The target is a LytTR family transcriptional regulator from Butyrivibrio sp., possibly a single domain of it: MITFPFVGGERGIEPENIIYVQTDRRLNVFHVSEGEKEVQYRLYKKLDEIEGTLLPYGFVRCHRSYLINLRYVAKVSNYLLTLKTGEAFTIPRARYKWVKEQYVSWKNVDDTHSVLSGEWSGFE

The starting binder is a nanobody, numbered sequentially along its chain: QVQLVESGGGPVEAGGSLRLSCAASGRTFSIYYMAWFRQAPGKEREFLSVLDWDDDTPSIADSVKGRFTMSRDPAKITVYLQMNGLKPEDTAVYYCAANTSSPFGVVNSPKSYDDWGQGTQVTVSS

The site spans target strands carrying Gln22, Tyr66, Leu80 and Gly86 to Thr90, loop residues including Asn78 and Tyr79, and helical Arg93. The binder meets it with CDR2, CDR3 and some framework. All structures and outcomes here are computed, and none has been measured. Replaced residues are always the binder's, and the residues they touch are the target's.

## Positions 57, 104 and 107

In CDR2, Thr57 touches Tyr79 and hydrogen-bonds to Arg93. In CDR3, Phe104 rests on Gln22, Thr23, Asp24, Ser65 and Tyr66, and Val107 on Ala88 and Thr90. How is predicted binding affected by Thr57 to Asp, Phe104 to Ile and Val107 to Ile?

Negatively, so the start remains the running best. Asp57 forms a salt bridge with Arg93 and Ile107 reaches Leu80 and Phe89, but Ile104 manages only a backbone hydrogen bond to Gln22. Packing lost there and at target Tyr79 and Pro92 may outweigh the gains.

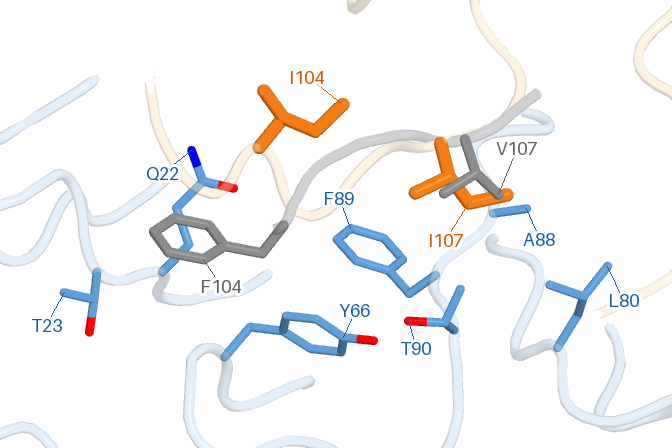
Val107 to Ile and Phe104 to Ile, with old side chains gray, new ones orange, and target residues including Gln22, Tyr66 and Ala88 blue. Here and below, any dashes link polar atoms that lie close in one sampled model; the text goes by what most predictions agree on, which may be fewer bonds.

## Positions 50, 59 and 105

In CDR2, Val50 grazes Leu80 and Thr90, while Ser59 lies against Tyr79 and Leu80 and hydrogen-bonds to Tyr79's backbone. Gly105's backbone bonds to Tyr66. Do Val50 to Ile, Ser59 to Leu and Gly105 to Ser reduce predicted binding?

Yes, sharply, and no reliable pose emerges. Leucine cannot supply serine's side-chain hydrogen bond, though any of the replacements could be responsible.

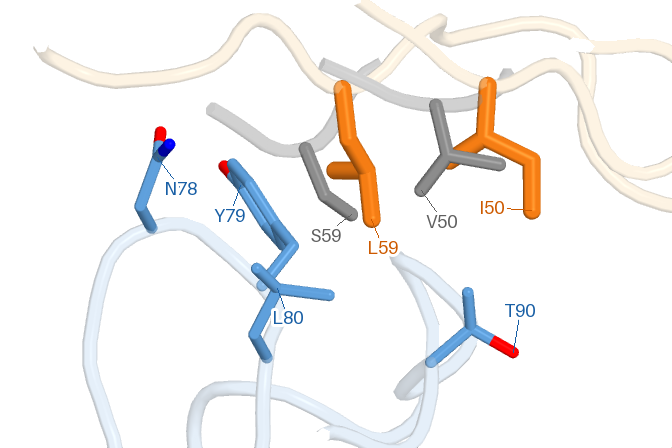
Ser59 to Leu and Val50 to Ile near target Tyr79, Leu80 and Thr90.

## Position 108

Asn108 in CDR3 hydrogen-bonds to the backbones of Gly86 and Ala88 and touches Glu87. Suppose we introduce Asn108 to Ala. What happens to binding?

It would probably weaken greatly. The model finds no convincing placement, plausibly because a methyl group cannot grip the target's backbone as the amide does.

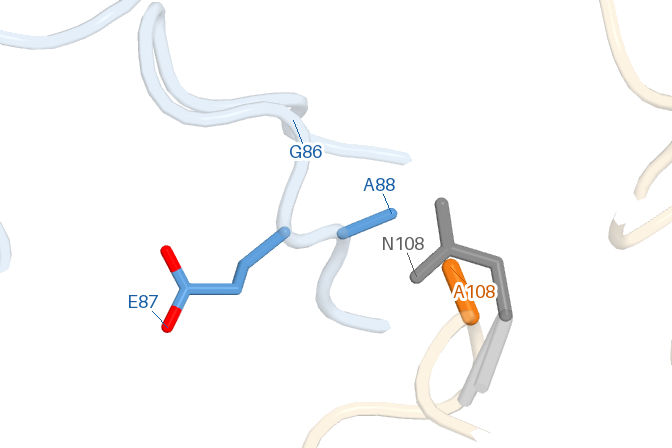
Asn108 to Ala beside target Gly86, Glu87 and Ala88.

## Position 59

Ser59 holds Tyr79's backbone with a short polar side chain. Would we regret ordering Ser59 to Gln?

Probably, since predicted binding falls steeply and the pose becomes uncertain. Glutamine can hydrogen-bond too, but its reach may not suit this spacing.

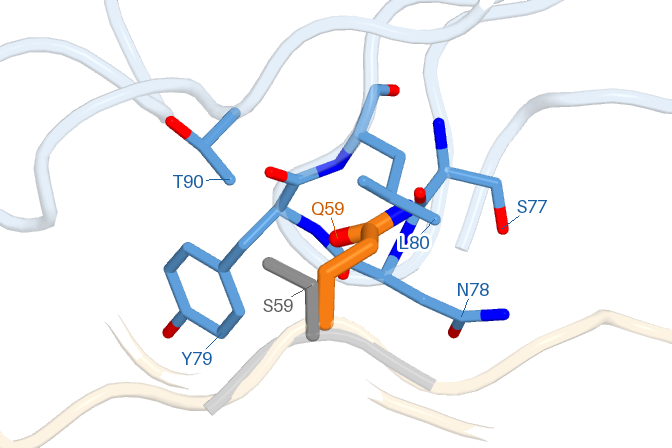
Ser59 to Gln, overlaid on the earlier pose near target Asn78, Tyr79 and Leu80.

## A methyl at 59

Ser59 to Thr keeps a hydroxyl for Tyr79 and adds a methyl. Is the interaction likely to be reinforced?

No, it is likely badly undermined, with no dependable pose. A hydroxyl alone seems insufficient, and branching may disturb the fit against Tyr79 and Leu80.

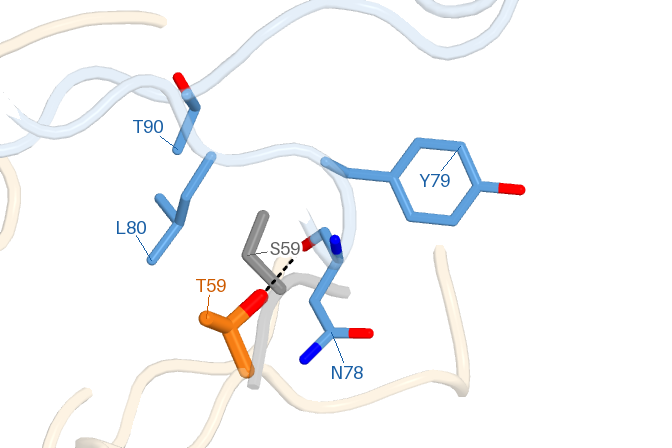
Ser59 to Thr near target Tyr79 and Leu80.

## Positions 56, 57 and 104

Asp56 in CDR2 brushes Arg93, Thr57 bonds to it, and Phe104 covers the patch around Gln22. How do Asp56 to Tyr, Thr57 to Leu and Phe104 to Ile affect predicted binding?

They hardly do, and the running best stands. Tyr56 makes no lasting contact, Leu57 lies against Tyr79 and Arg93, and Ile104 only skims Gln22 and Tyr66. Both Thr57's hydrogen bond and Phe104's ring appear dispensable, at least in this combination.

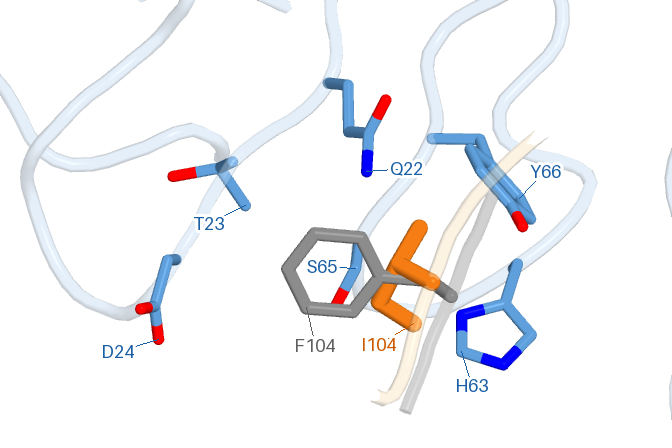
Phe104 to Ile near target Gln22, Asp24 and Tyr66.

## Position 54

Asp54 in CDR2 forms a salt bridge with Arg64. Does Asp54 to Asn reduce binding?

No, predicted binding holds, and we keep the running best. Neutral Asn54 has no stable partner, suggesting that the bridge contributes little.

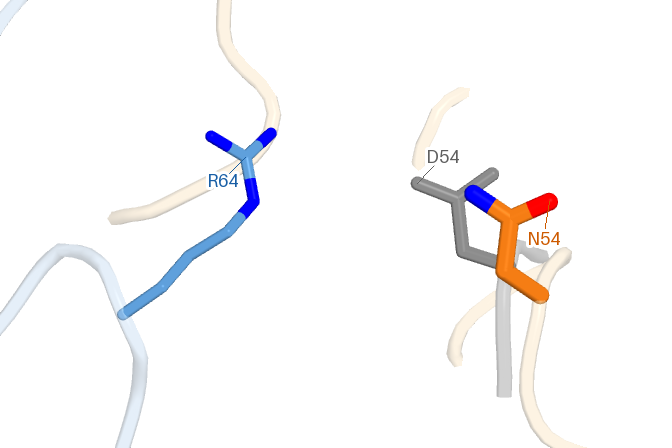
Asp54 to Asn near target Arg64.

## Position 50

Val50 only just reaches Leu80 and Thr90. Suppose we make Val50 to Met. What follows?

Binding would probably be much weaker, and no trustworthy pose appears. Such light contacts explain little, though a longer side chain might crowd the interface.

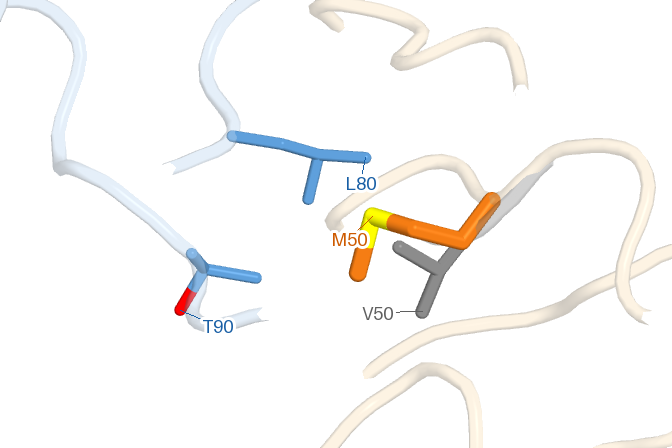
Val50 to Met near target Leu80 and Thr90.

## Positions 59, 105 and 107

Ser59 bonds to Tyr79, Gly105 to Tyr66, and Val107 pairs backbone to backbone with Ala88. Would we regret ordering Ser59 to Thr, Gly105 to Asp and Val107 to Phe?

Very likely, as predicted binding drops heavily and the binder finds no settled position. Thr59 does that alone, so we learn little about the other two.

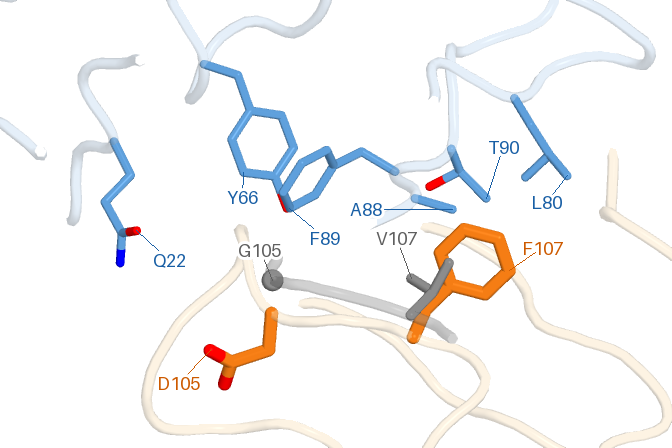
Val107 to Phe and Gly105 to Asp near target Tyr66, Ala88 and Thr90.

## Position 58

Pro58 in CDR2 lightly touches Asn78 and Tyr79. Is Pro58 to Gly likely to strengthen the interaction?

No, it likely weakens it greatly. Gly58 skims Tyr79 and Arg93, which hardly explains the drop. Proline's rigidity may position the neighboring binder residues.

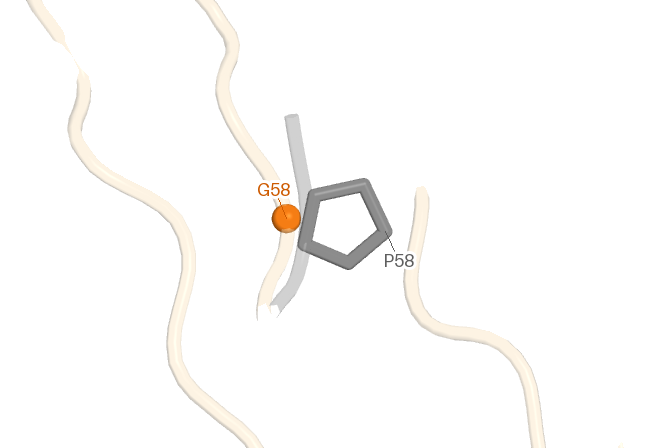
Pro58 to Gly, with no target residue close enough to draw.

## Positions 59, 104 and 105

Ser59 meets Tyr79 and Leu80, while Phe104 and Gly105 both meet Tyr66. How does predicted binding respond to Ser59 to Arg, Phe104 to Val and Gly105 to Asp?

It declines. Arg59 bonds to the backbones of Tyr79 and Ile91, so a long residue can fit, and Asp105 touches Gln22 and Tyr66. However, Val104 loses contact, and binder Asp55 and Thr57 no longer pack on Pro92 and Arg93, which may account for the cost.

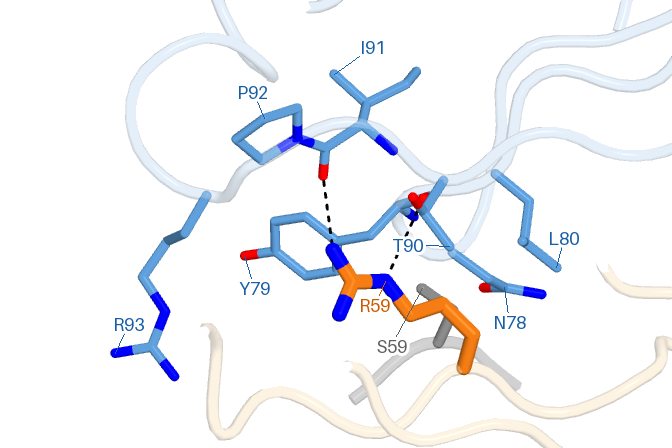
Ser59 to Arg near target Tyr79, Leu80, Thr90 and Ile91.

## Positions 59, 104 and 107

Ser59 sits at Tyr79, Phe104 at Gln22 and Val107 at Ala88. Do Ser59 to Glu, Phe104 to His and Val107 to Ile lower predicted binding?

Yes, severely, leaving no credible pose. Glu59 is a suspect because it cannot donate a hydrogen bond to a backbone carbonyl, but this variant does not isolate it.

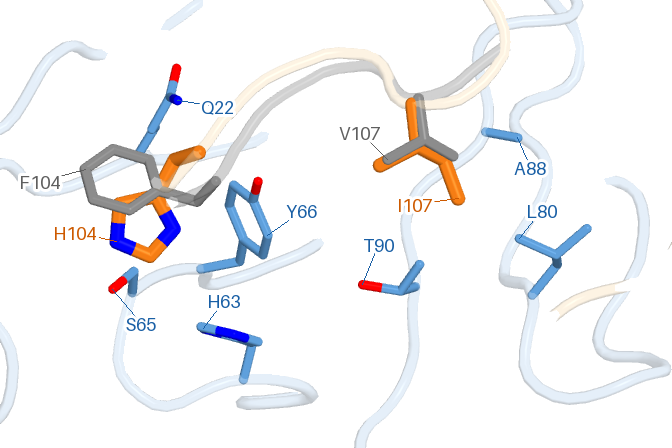
Phe104 to His and Val107 to Ile, overlaid on the earlier pose near target Gln22, Tyr66 and Ala88.

## Position 105

Gly105 meets Tyr66 through its backbone. Suppose we introduce Gly105 to Ala. What happens to binding?

It would likely improve, and this variant becomes the running best. Ala105 keeps the hydrogen bond, and binder Val107 now packs against Phe89. The small methyl may steady the loop without crowding it.

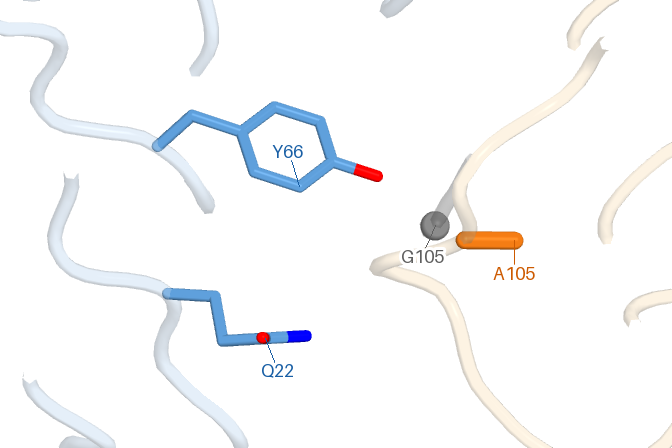
Gly105 to Ala near target Gln22 and Tyr66.

## Positions 54, 55 and 58

With Ala105 carried forward, Asp54 has no steady partner, Asp55 touches Pro92 and bonds to Arg93's backbone, and Pro58 grazes Asn78 and Tyr79. Would we regret ordering Asp54 to Leu, Asp55 to Leu and Pro58 to Tyr?

Probably, for predicted binding is far poorer and the pose unresolved. Losing Asp55's hydrogen bond or Pro58's stiffness could each explain it.

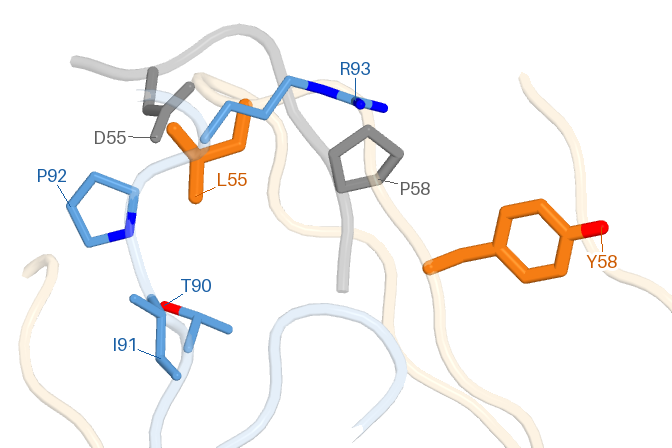
Asp55 to Leu and Pro58 to Tyr near target Pro92 and Arg93.

## Position 109

Ser109 in CDR3 has no persistent target contact. Is Ser109 to Leu likely to reinforce the interaction?

No, it likely leaves it as is, and we retain Ser109. Leucine also stays clear of the target, so its hydrophobic surface presumably has nothing to cover.

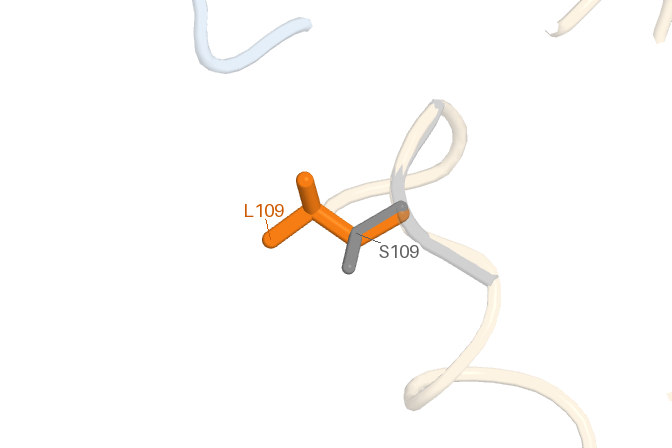
Ser109 to Leu, with no target residue near enough to show.

## Positions 53, 99 and 103

Trp53 in CDR2 and Asn99 in CDR3 make no steady contact, while Pro103 brushes His63. How is predicted binding affected by Trp53 to Phe, Asn99 to Gln and Pro103 to Gly?

Positively, and all three join Ala105 in the running best. Phe53 and Gln99 stay off the target, but Gly103's backbone bonds to Gln22. Binder Ala105 now packs on Gln22 and Tyr66, and binder Tyr33 bonds to Thr90, while Phe47 leaves Leu80 and Phe104 leaves Ser65. CDR3 may have resettled, though no single replacement can claim the credit.

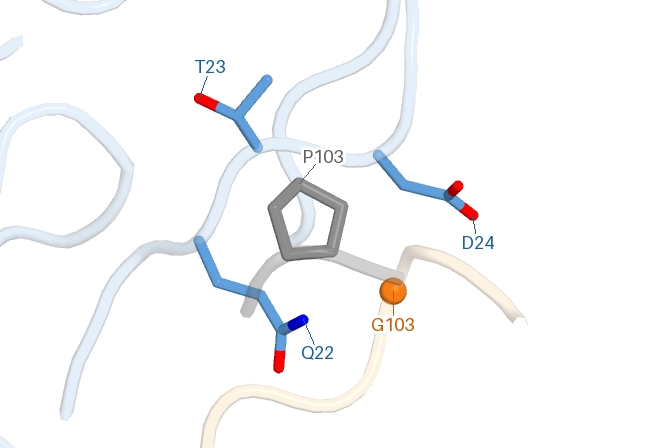
Pro103 to Gly near target Gln22, Thr23 and Asp24, with the old binder overlaid on the new pose.

## Positions 29, 105 and 108

Phe29 in CDR1 has no steady target contact, Ala105 nestles against Gln22, Tyr66 and Phe89, and Asn108 grips Gly86 and Ala88. Do Phe29 to Ser, Ala105 to Pro and Asn108 to Ala reduce predicted binding?

Yes, drastically, with no clear pose. Ala108 does this alone in the starting design and may suffice here.

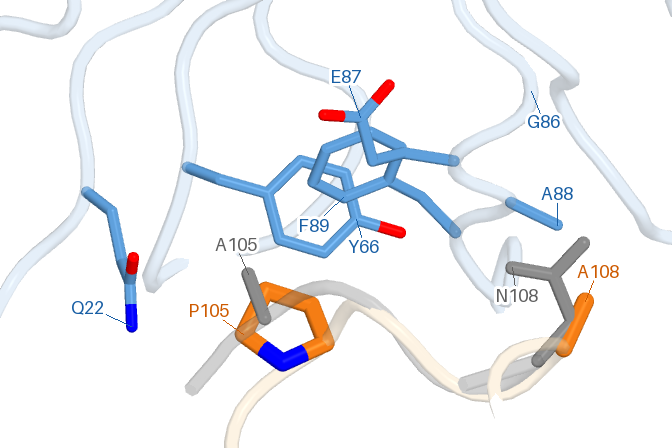
Ala105 to Pro and Asn108 to Ala near target Tyr66, Gly86 and Ala88.

## Positions 58, 102 and 104

Pro58 skims Tyr79, Ser102 in CDR3 skims Asp24 and Arg25, and Phe104 now only grazes Gln22. Suppose we make Pro58 to Trp, Ser102 to Phe and Phe104 to Gln. What then?

Binding would probably weaken a great deal. Phe102 packs on Thr23 and Asp24, while Trp58 and Gln104 make only glancing contact. These contacts do not explain the fall, but losing Pro58 is again a candidate.

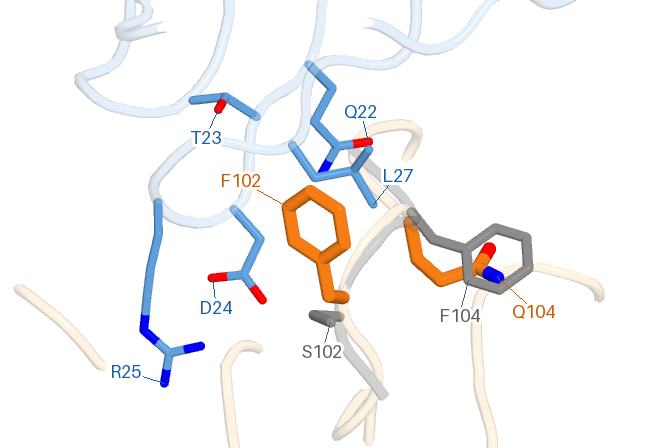
Ser102 to Phe and Phe104 to Gln near target Gln22, Thr23 and Asp24.

## What the target favors

The best design carries Trp53 to Phe, Asn99 to Gln, Pro103 to Gly and Gly105 to Ala: QVQLVESGGGPVEAGGSLRLSCAASGRTFSIYYMAWFRQAPGKEREFLSVLDFDDDTPSIADSVKGRFTMSRDPAKITVYLQMNGLKPEDTAVYYCAAQTSSGFAVVNSPKSYDDWGQGTQVTVSS

It is predicted to bind far better than the start, with moderate confidence in the modelled interface.

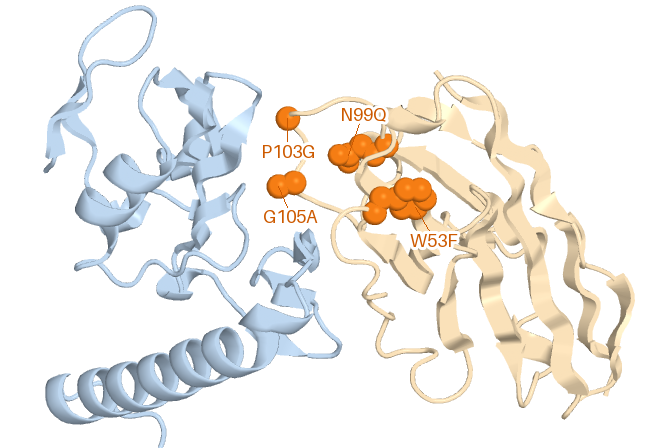
The final complex, with the target pale blue, the binder pale orange and the changed side chains as orange spheres.

In CDR2, the predictions favor a small, unbranched serine at 59 for the target's Tyr79 backbone, preceded by rigid Pro58. Asp55 and Thr57 meet target Pro92 and Arg93, while framework Ile60, Asp62 and Lys65 hold target Asn78, and Asp62 pairs with Lys75.

In CDR3, they favor small Ala105 against target Gln22, Tyr66 and Phe89, valines at 106 and 107 along the Glu87 to Thr90 strand, and Asn108's amide on that strand's backbone. Gly103 is favored in company with Phe53 and Gln99. The charge at binder position 54 and the side chain at 109 appear to matter little.

The predictions argue against replacing Ser59 or Pro58, removing Asn108's amide, or lengthening Val50.